# Mutating a nanobody against a cyanobacterial VHL beta domain protein

The target is a von Hippel-Lindau disease tumour suppressor beta domain-containing protein from Cyanophyceae, possibly just one domain of it: MSLKNCFWTSAVILGTFATLMPVPVLAQKKHPAEEIGIRSVNGNLSTSITFVNNRQQIVKVQWLDYRGKRKFYKTLSPSEQYDQQTYLTHPWLITDTSNNSLYLFFPDAQPRTIEIQ

The starting binder is a nanobody: QVQLQESGGGLVEAGGSLRLSCLGSGLISSIQVMGWFRQAPGKEREFVASIIVKRGITNYADSVKGRFTISRDNAKNTVYLQMSSLKPEDTAVYYCAGLRITLDYVWGQGTQVTVSS

The site includes a short helix carrying the target's P32, E35 and I36, the loop after it with G37, I38 and R39, and a strand from L102 to F105 that leads on to F106 and D108. The target's L88 and T89 lie in another loop. The nanobody meets this largely hydrophobic surface with all three CDRs and its framework residues F37 and F47.

All structures here are models, so every effect on binding is a prediction and not a measurement. Numbering is sequential along each chain, with no antibody scheme applied. Each design mutates the incumbent, the best binder so far, and is compared with it.

Design 1. Two mutations go into CDR3: L to E at position 103 and Y to L at position 105. The binder's L103 sits against the target's P32 and S101 through L104, while its Y105 touches P32 and I36 and hydrogen-bonds to the P32 backbone. Predicted affinity is far lower, and the model cannot place the binder reliably. Burying a charge and removing a ring could each be costly.

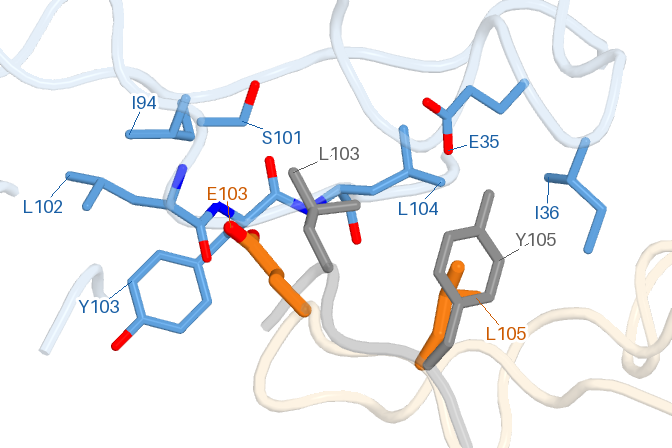
L to E at position 103 and Y to L at position 105, overlaid on the earlier pose near the target's I36 and S101 through L104, with old side chains gray, new ones orange and target residues blue. Each close-up shows one of several predicted models, with close polar atoms joined by dashes; the discussion ignores those that don't recur across predictions.

Design 2. In CDR2, the mutation is I to Y at position 52, where the isoleucine touches the target's I38 and F106. The result is a predicted loss. The tyrosine keeps both neighbours and hydrogen-bonds to the target's R39 backbone, and the binder's I57 reaches the target's V41. However, the binder's K54 loses its salt bridge to the target's D108, which suggests that the larger ring shifts the loop.

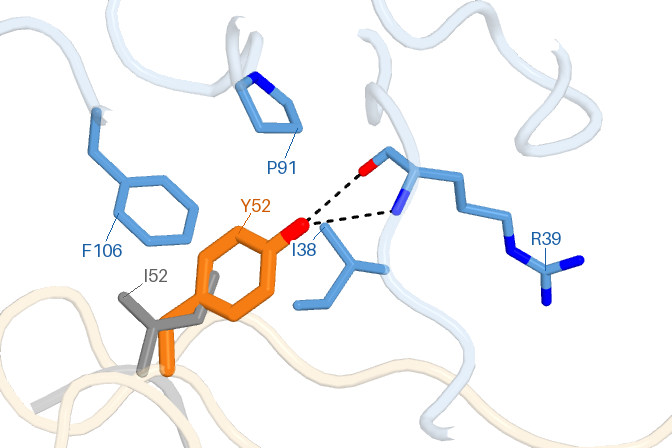
I to Y at position 52, with the target's I38, R39 and F106.

Design 3. This design pairs K to P at position 54 with I to T at position 101. The lysine makes the salt bridge to D108, and the isoleucine, in CDR3, touches the target's F105 and forms a backbone hydrogen bond with its L104. Predicted binding is weaker. The proline has no lasting contact, and the threonine keeps the backbone bond but leaves F105. Either loss may matter, and a new hydrogen bond from the binder's Y105 to the target's E35 does not make up for them.

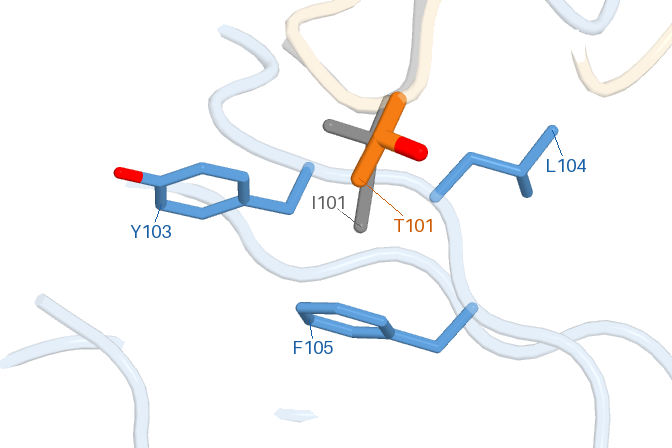
I to T at position 101, with the target's Y103, L104 and F105.

Design 4. The mutation is Y to M at position 105, replacing the ring that lies on the target's P32 and I36. This design is predicted to bind worse, and its placement is uncertain. Methionine is hydrophobic but flexible, and probably cannot supply the flat face that tyrosine presents to the helix.

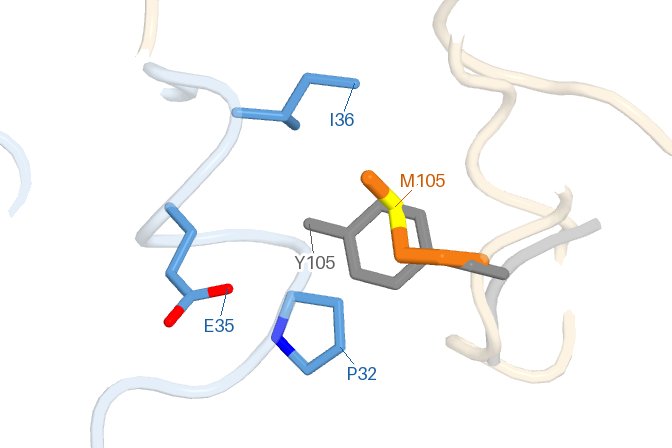
Y to M at position 105, with the target's P32, E35 and I36.

Design 5. Here I to V at position 52 comes with I to Y at position 101. The first isoleucine contacts the target's I38 and F106, and the second its F105 and L104 backbone. Predicted affinity is higher, and this becomes the incumbent. The valine keeps F106 but lets go of I38, and the binder's I57 picks up V41. The tyrosine keeps the backbone bond and spans the target's Y103 and F105. Wider aromatic contact is a plausible reason, though neither mutation is tested alone.

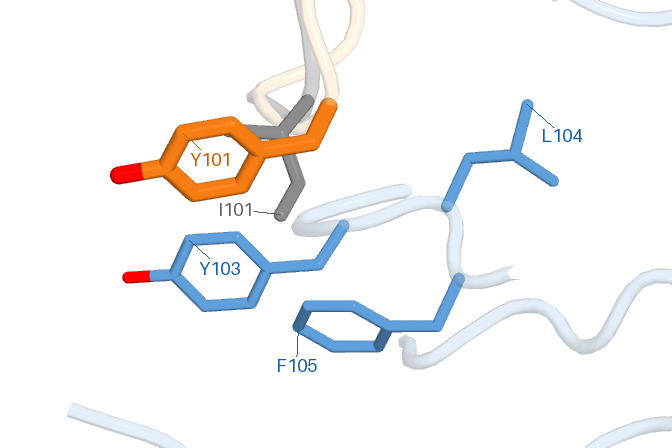
I to Y at position 101, with the target's Y103, L104 and F105.

Design 6. The mutations are V to T at position 33, in CDR1, and I to V at position 57, in CDR2. The binder's V33 nestles among the target's I36, I38 and F106, and its I57 touches V41 and T89. The predicted loss is large, with no dependable binding geometry. A hydroxyl in a greasy pocket or a shorter reach at 57 could be responsible.

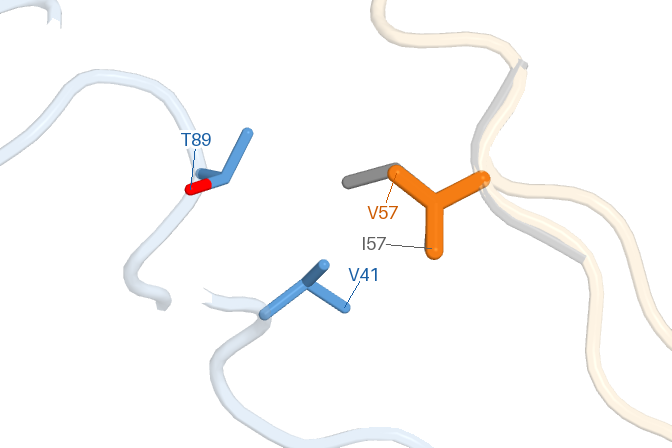
I to V at position 57, overlaid on the earlier pose beside the target's V41 and T89.

Design 7. V to Y at position 52 is combined with L to I at position 103. The valine touches the target's F106, and the leucine lies between its P32 and the strand. This design is far inferior by the score, and the model settles on no clear arrangement. Tyrosine at 52 is already unfavorable in design 2, and isoleucine's branch near the backbone may add a poor fit.

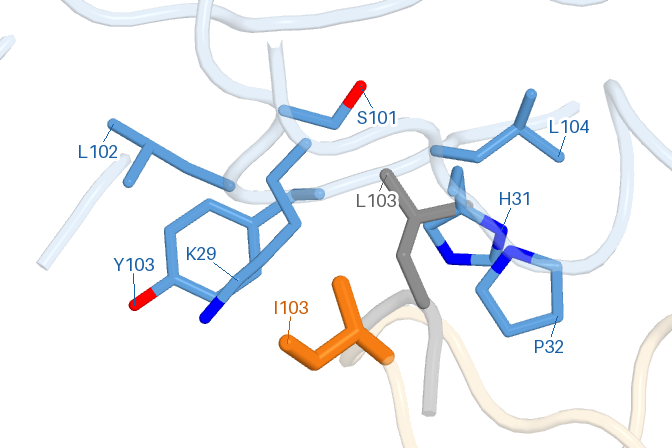
L to I at position 103, with the target's H31, P32 and S101 through L104.

Design 8. The mutation is Y to I at position 105, where the tyrosine still contacts the target's P32 and I36. Predicted binding is much weaker, and the binder's position is unresolved. As with methionine, hydrophobicity alone seems insufficient, and a short, branched side chain may cover the helix poorly.

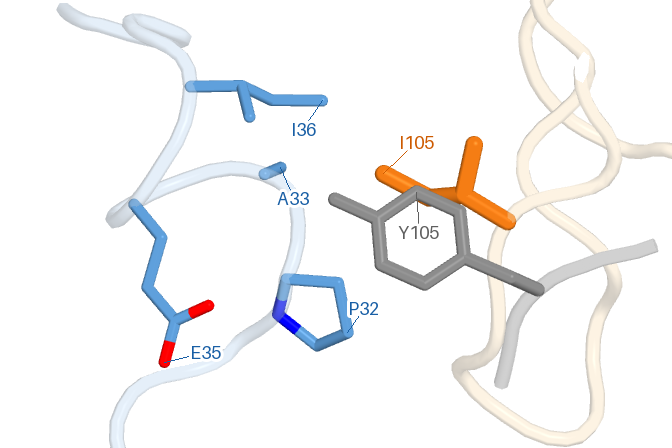
Y to I at position 105, with the target's P32, A33, E35 and I36.

Design 9. Both CDR3 tyrosines change: Y to F at position 101 and Y to L at position 105. The first touches the target's Y103 through F105, and the second its P32 and I36. Predicted affinity is lower. The leucine keeps P32 and I36, without the hydrogen bond, but the phenylalanine makes no stable contact. The binder's Q32 loses the target's L104 and F106, its I57 loses V41, and its K65 nears the like-charged R39. The binder seems to shift broadly, and either mutation could be the cause.

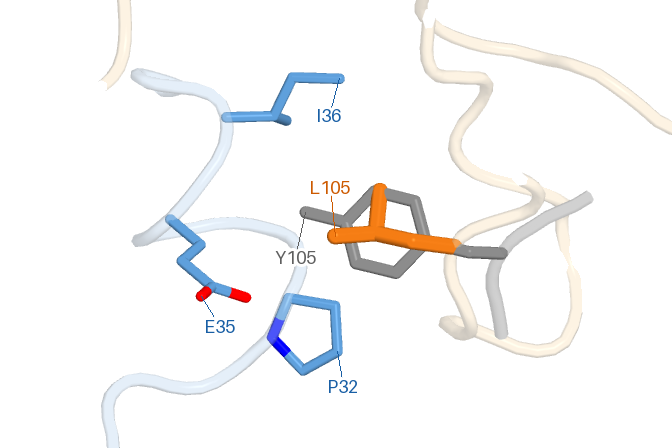
Y to L at position 105, with the target's P32, E35 and I36.

Design 10. R to K at position 55 accompanies L to Y at position 103. The arginine, in CDR2, rests on the target's L88, and the leucine on its P32 and strand. The pair is predicted to bind far worse, with no trustworthy model of the complex. Lysine preserves the charge, so crowding by the tyrosine is a tempting explanation, but the two effects are not separated.

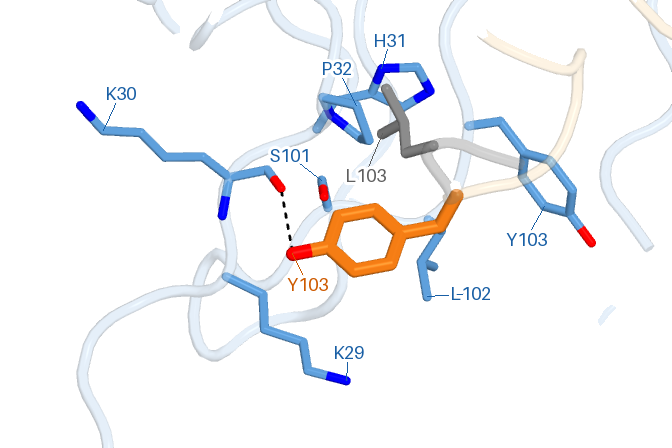
L to Y at position 103, with the target's H31, P32 and S101 through Y103.

Design 11. The mutations are V to Y at position 33 and T to A at position 102. The valine contacts the target's I36, I38 and F106, and the threonine its Y103. A large predicted loss follows, and the docking is uncertain. Tyrosine may overfill the space around 33, while alanine offers the strand less surface.

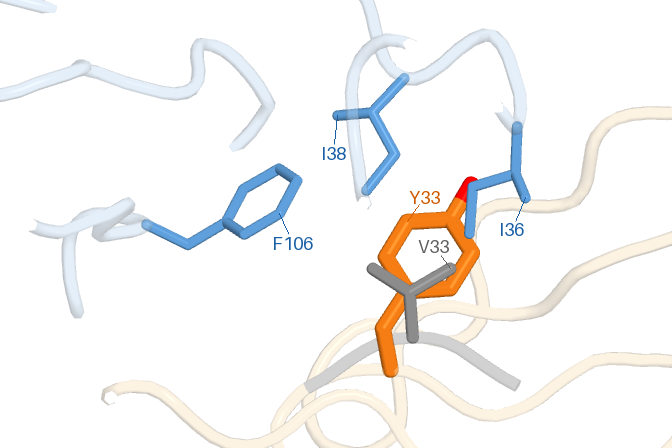
V to Y at position 33, with the target's I36, I38 and F106.

Design 12. The mutation is L to W at position 103, replacing the leucine between the target's P32 and S101 through L104. Predicted binding is weaker. The tryptophan touches the target's H31, A33 and L104, leaving most of the leucine's neighbours. The binder's Q32 and V52 both lose the target's F106, and Q32 loses its bond to the L104 backbone. The ring appears to fit the leucine's niche poorly and to displace the binder.

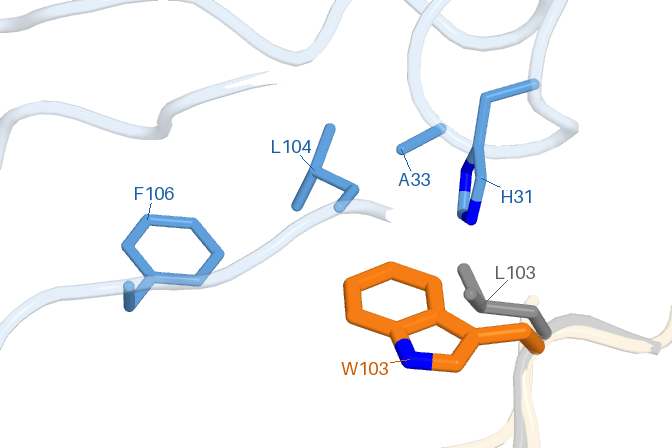
L to W at position 103, with the old binder overlaid on the new pose near the target's H31, A33, L104 and F106.

Design 13. This design makes V to W at position 33 and Y to W at position 101. The valine touches the target's I36, I38 and F106, and the tyrosine its Y103 through F105. Predicted affinity is far lower, and no reliable pose emerges. Crowding at 33 is plausible, although position 101 could contribute too.

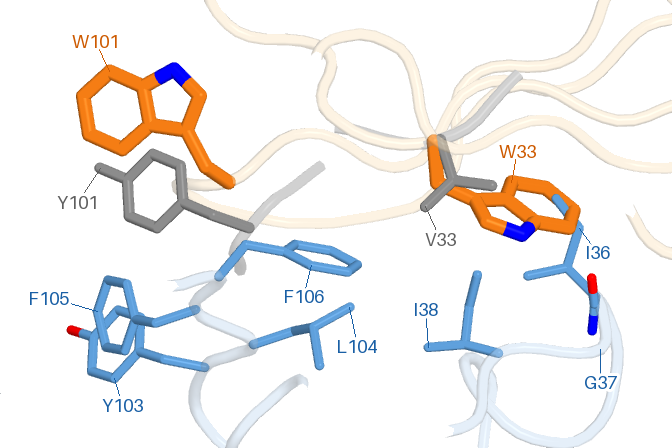
V to W at position 33 and Y to W at position 101, overlaid on the earlier pose near the target's I36, I38 and Y103 through F106.

Design 14. The mutation is L to F at position 103, again at the leucine touching the target's P32 and strand. The design is far inferior by the score and cannot be placed with confidence. Since phenylalanine is also hydrophobic, shape is the likely problem. The contacts do not explain why it fares worse than the larger tryptophan.

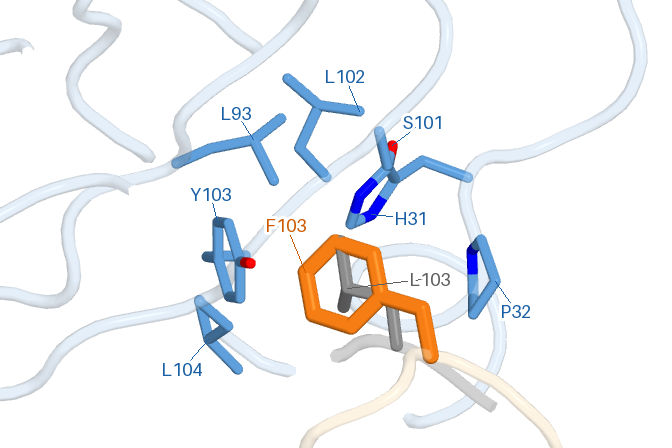
L to F at position 103, with the target's H31, P32, L93 and S101 through L104.

Design 15. In CDR2, the mutation is N to Y at position 59. The asparagine hydrogen-bonds to the target's R39 and to its G37 backbone. This is a predicted gain, giving a new incumbent. The tyrosine lies along the target's G37, I38, R39 and V41 and hydrogen-bonds to the R39 backbone. Covering more of this loop apparently outweighs losses elsewhere: the binder's Q32 leaves F106, its I57 leaves V41, and its Y101 loses the backbone bond to L104.

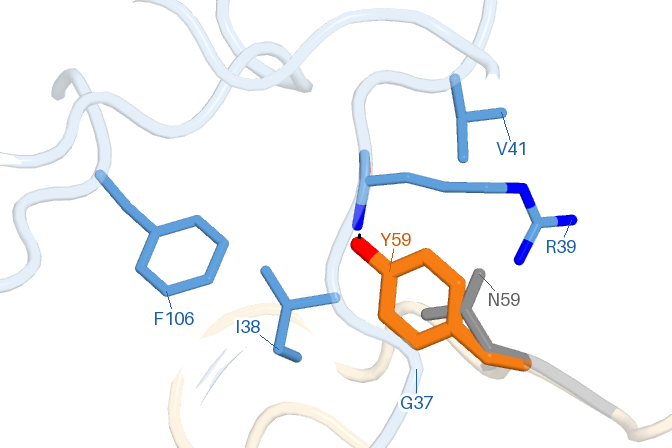
N to Y at position 59, with the old binder overlaid on the new pose near the target's G37, I38, R39 and V41.

Design 16. The mutation is Y to F at position 105, where the tyrosine touches the target's P32 and I36 and bonds to the P32 backbone. Predicted binding is stronger, and this design takes over as the incumbent. The phenylalanine gives up that bond but contacts P32, E35 and I36. The binder's L99 also gains the target's I36, while its Y59 loses V41. Given the methionine and isoleucine results, the ring seems to be what matters, and it may sit better without the hydroxyl.

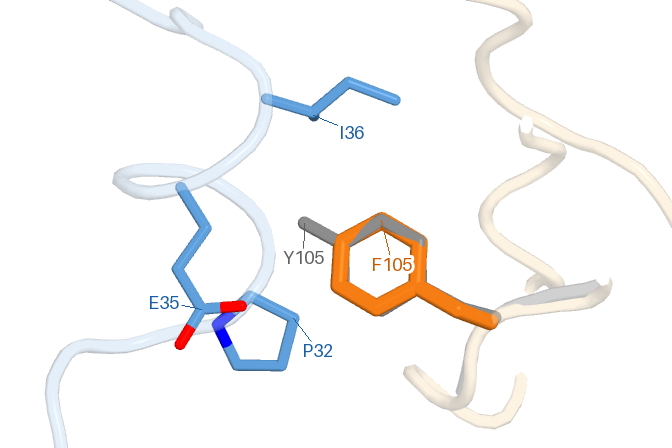
Y to F at position 105, with the target's P32, E35 and I36.

Design 17. R to G at position 55 is paired with L to I at position 103. In the incumbent, the arginine forms a salt bridge with the target's D108 and hydrogen-bonds to its P107 backbone, and the leucine touches its H31 and S101 through Y103. The design is predicted to bind far worse. The isoleucine still contacts the target's P32 and strand, but the glycine holds nothing. The binder's K54 takes over D108, while its Q32 loses contact with L104 and its I57 with F106. Losing the arginine and loosening CDR2 may explain this, though the isoleucine could share the blame.

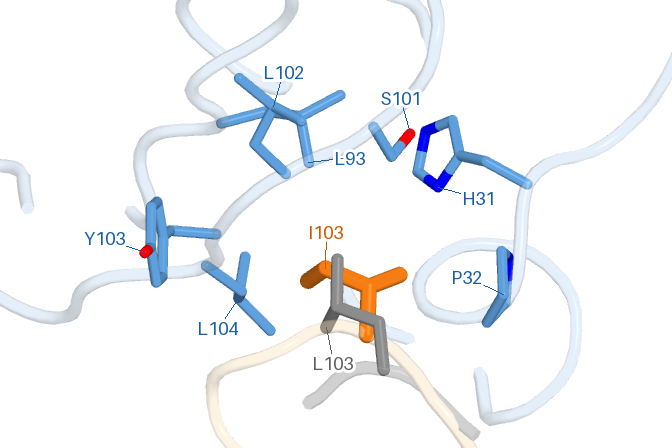
L to I at position 103, with the target's H31, P32, L93 and S101 through L104.

The best overall is design 16, which carries V52, Y59, Y101 and F105. Its predicted affinity is far higher than that of the starting nanobody, and its modelled interface is moderately confident.

Its sequence is: QVQLQESGGGLVEAGGSLRLSCLGSGLISSIQVMGWFRQAPGKEREFVASIVVKRGITYYADSVKGRFTISRDNAKNTVYLQMSSLKPEDTAVYYCAGLRYTLDFVWGQGTQVTVSS

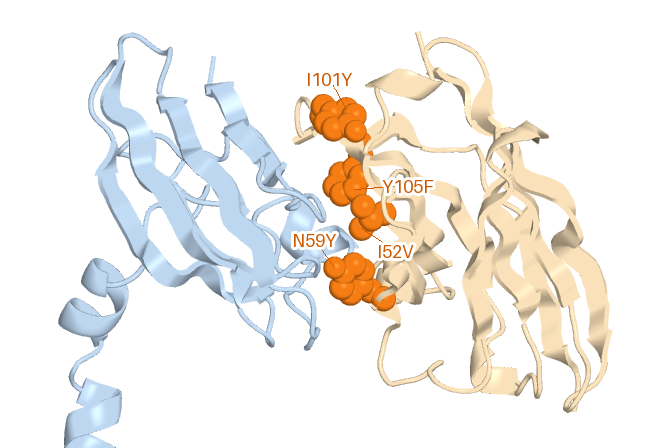
The final complex, with the target pale blue, the binder pale orange and the side chains that differ from the start as orange spheres.

The predictions favor a binder that surrounds the target's P32 and I36 with hydrophobic side chains. Here those are the binder's V33, F37, F47, L99 and F105, with S50 hydrogen-bonding to the I36 backbone. Position 105 does best with an aromatic ring, preferably phenylalanine, and position 59 with a tyrosine along the target's G37 to R39. Leucine at 103 suits the space beside the target's strand, and valine at 52 suits its F106. Tyrosine at 101 arrives together with that valine but has no steady contact in the final model, so its own value is uncertain.

The predictions also favor keeping valine at 33 and an arginine at 55 facing the target's D108, though both are only changed alongside other mutations. They argue against aromatic rings at 103, tyrosine at 52, non-aromatic side chains at 105 and, more tentatively, polar or bulky residues at 33.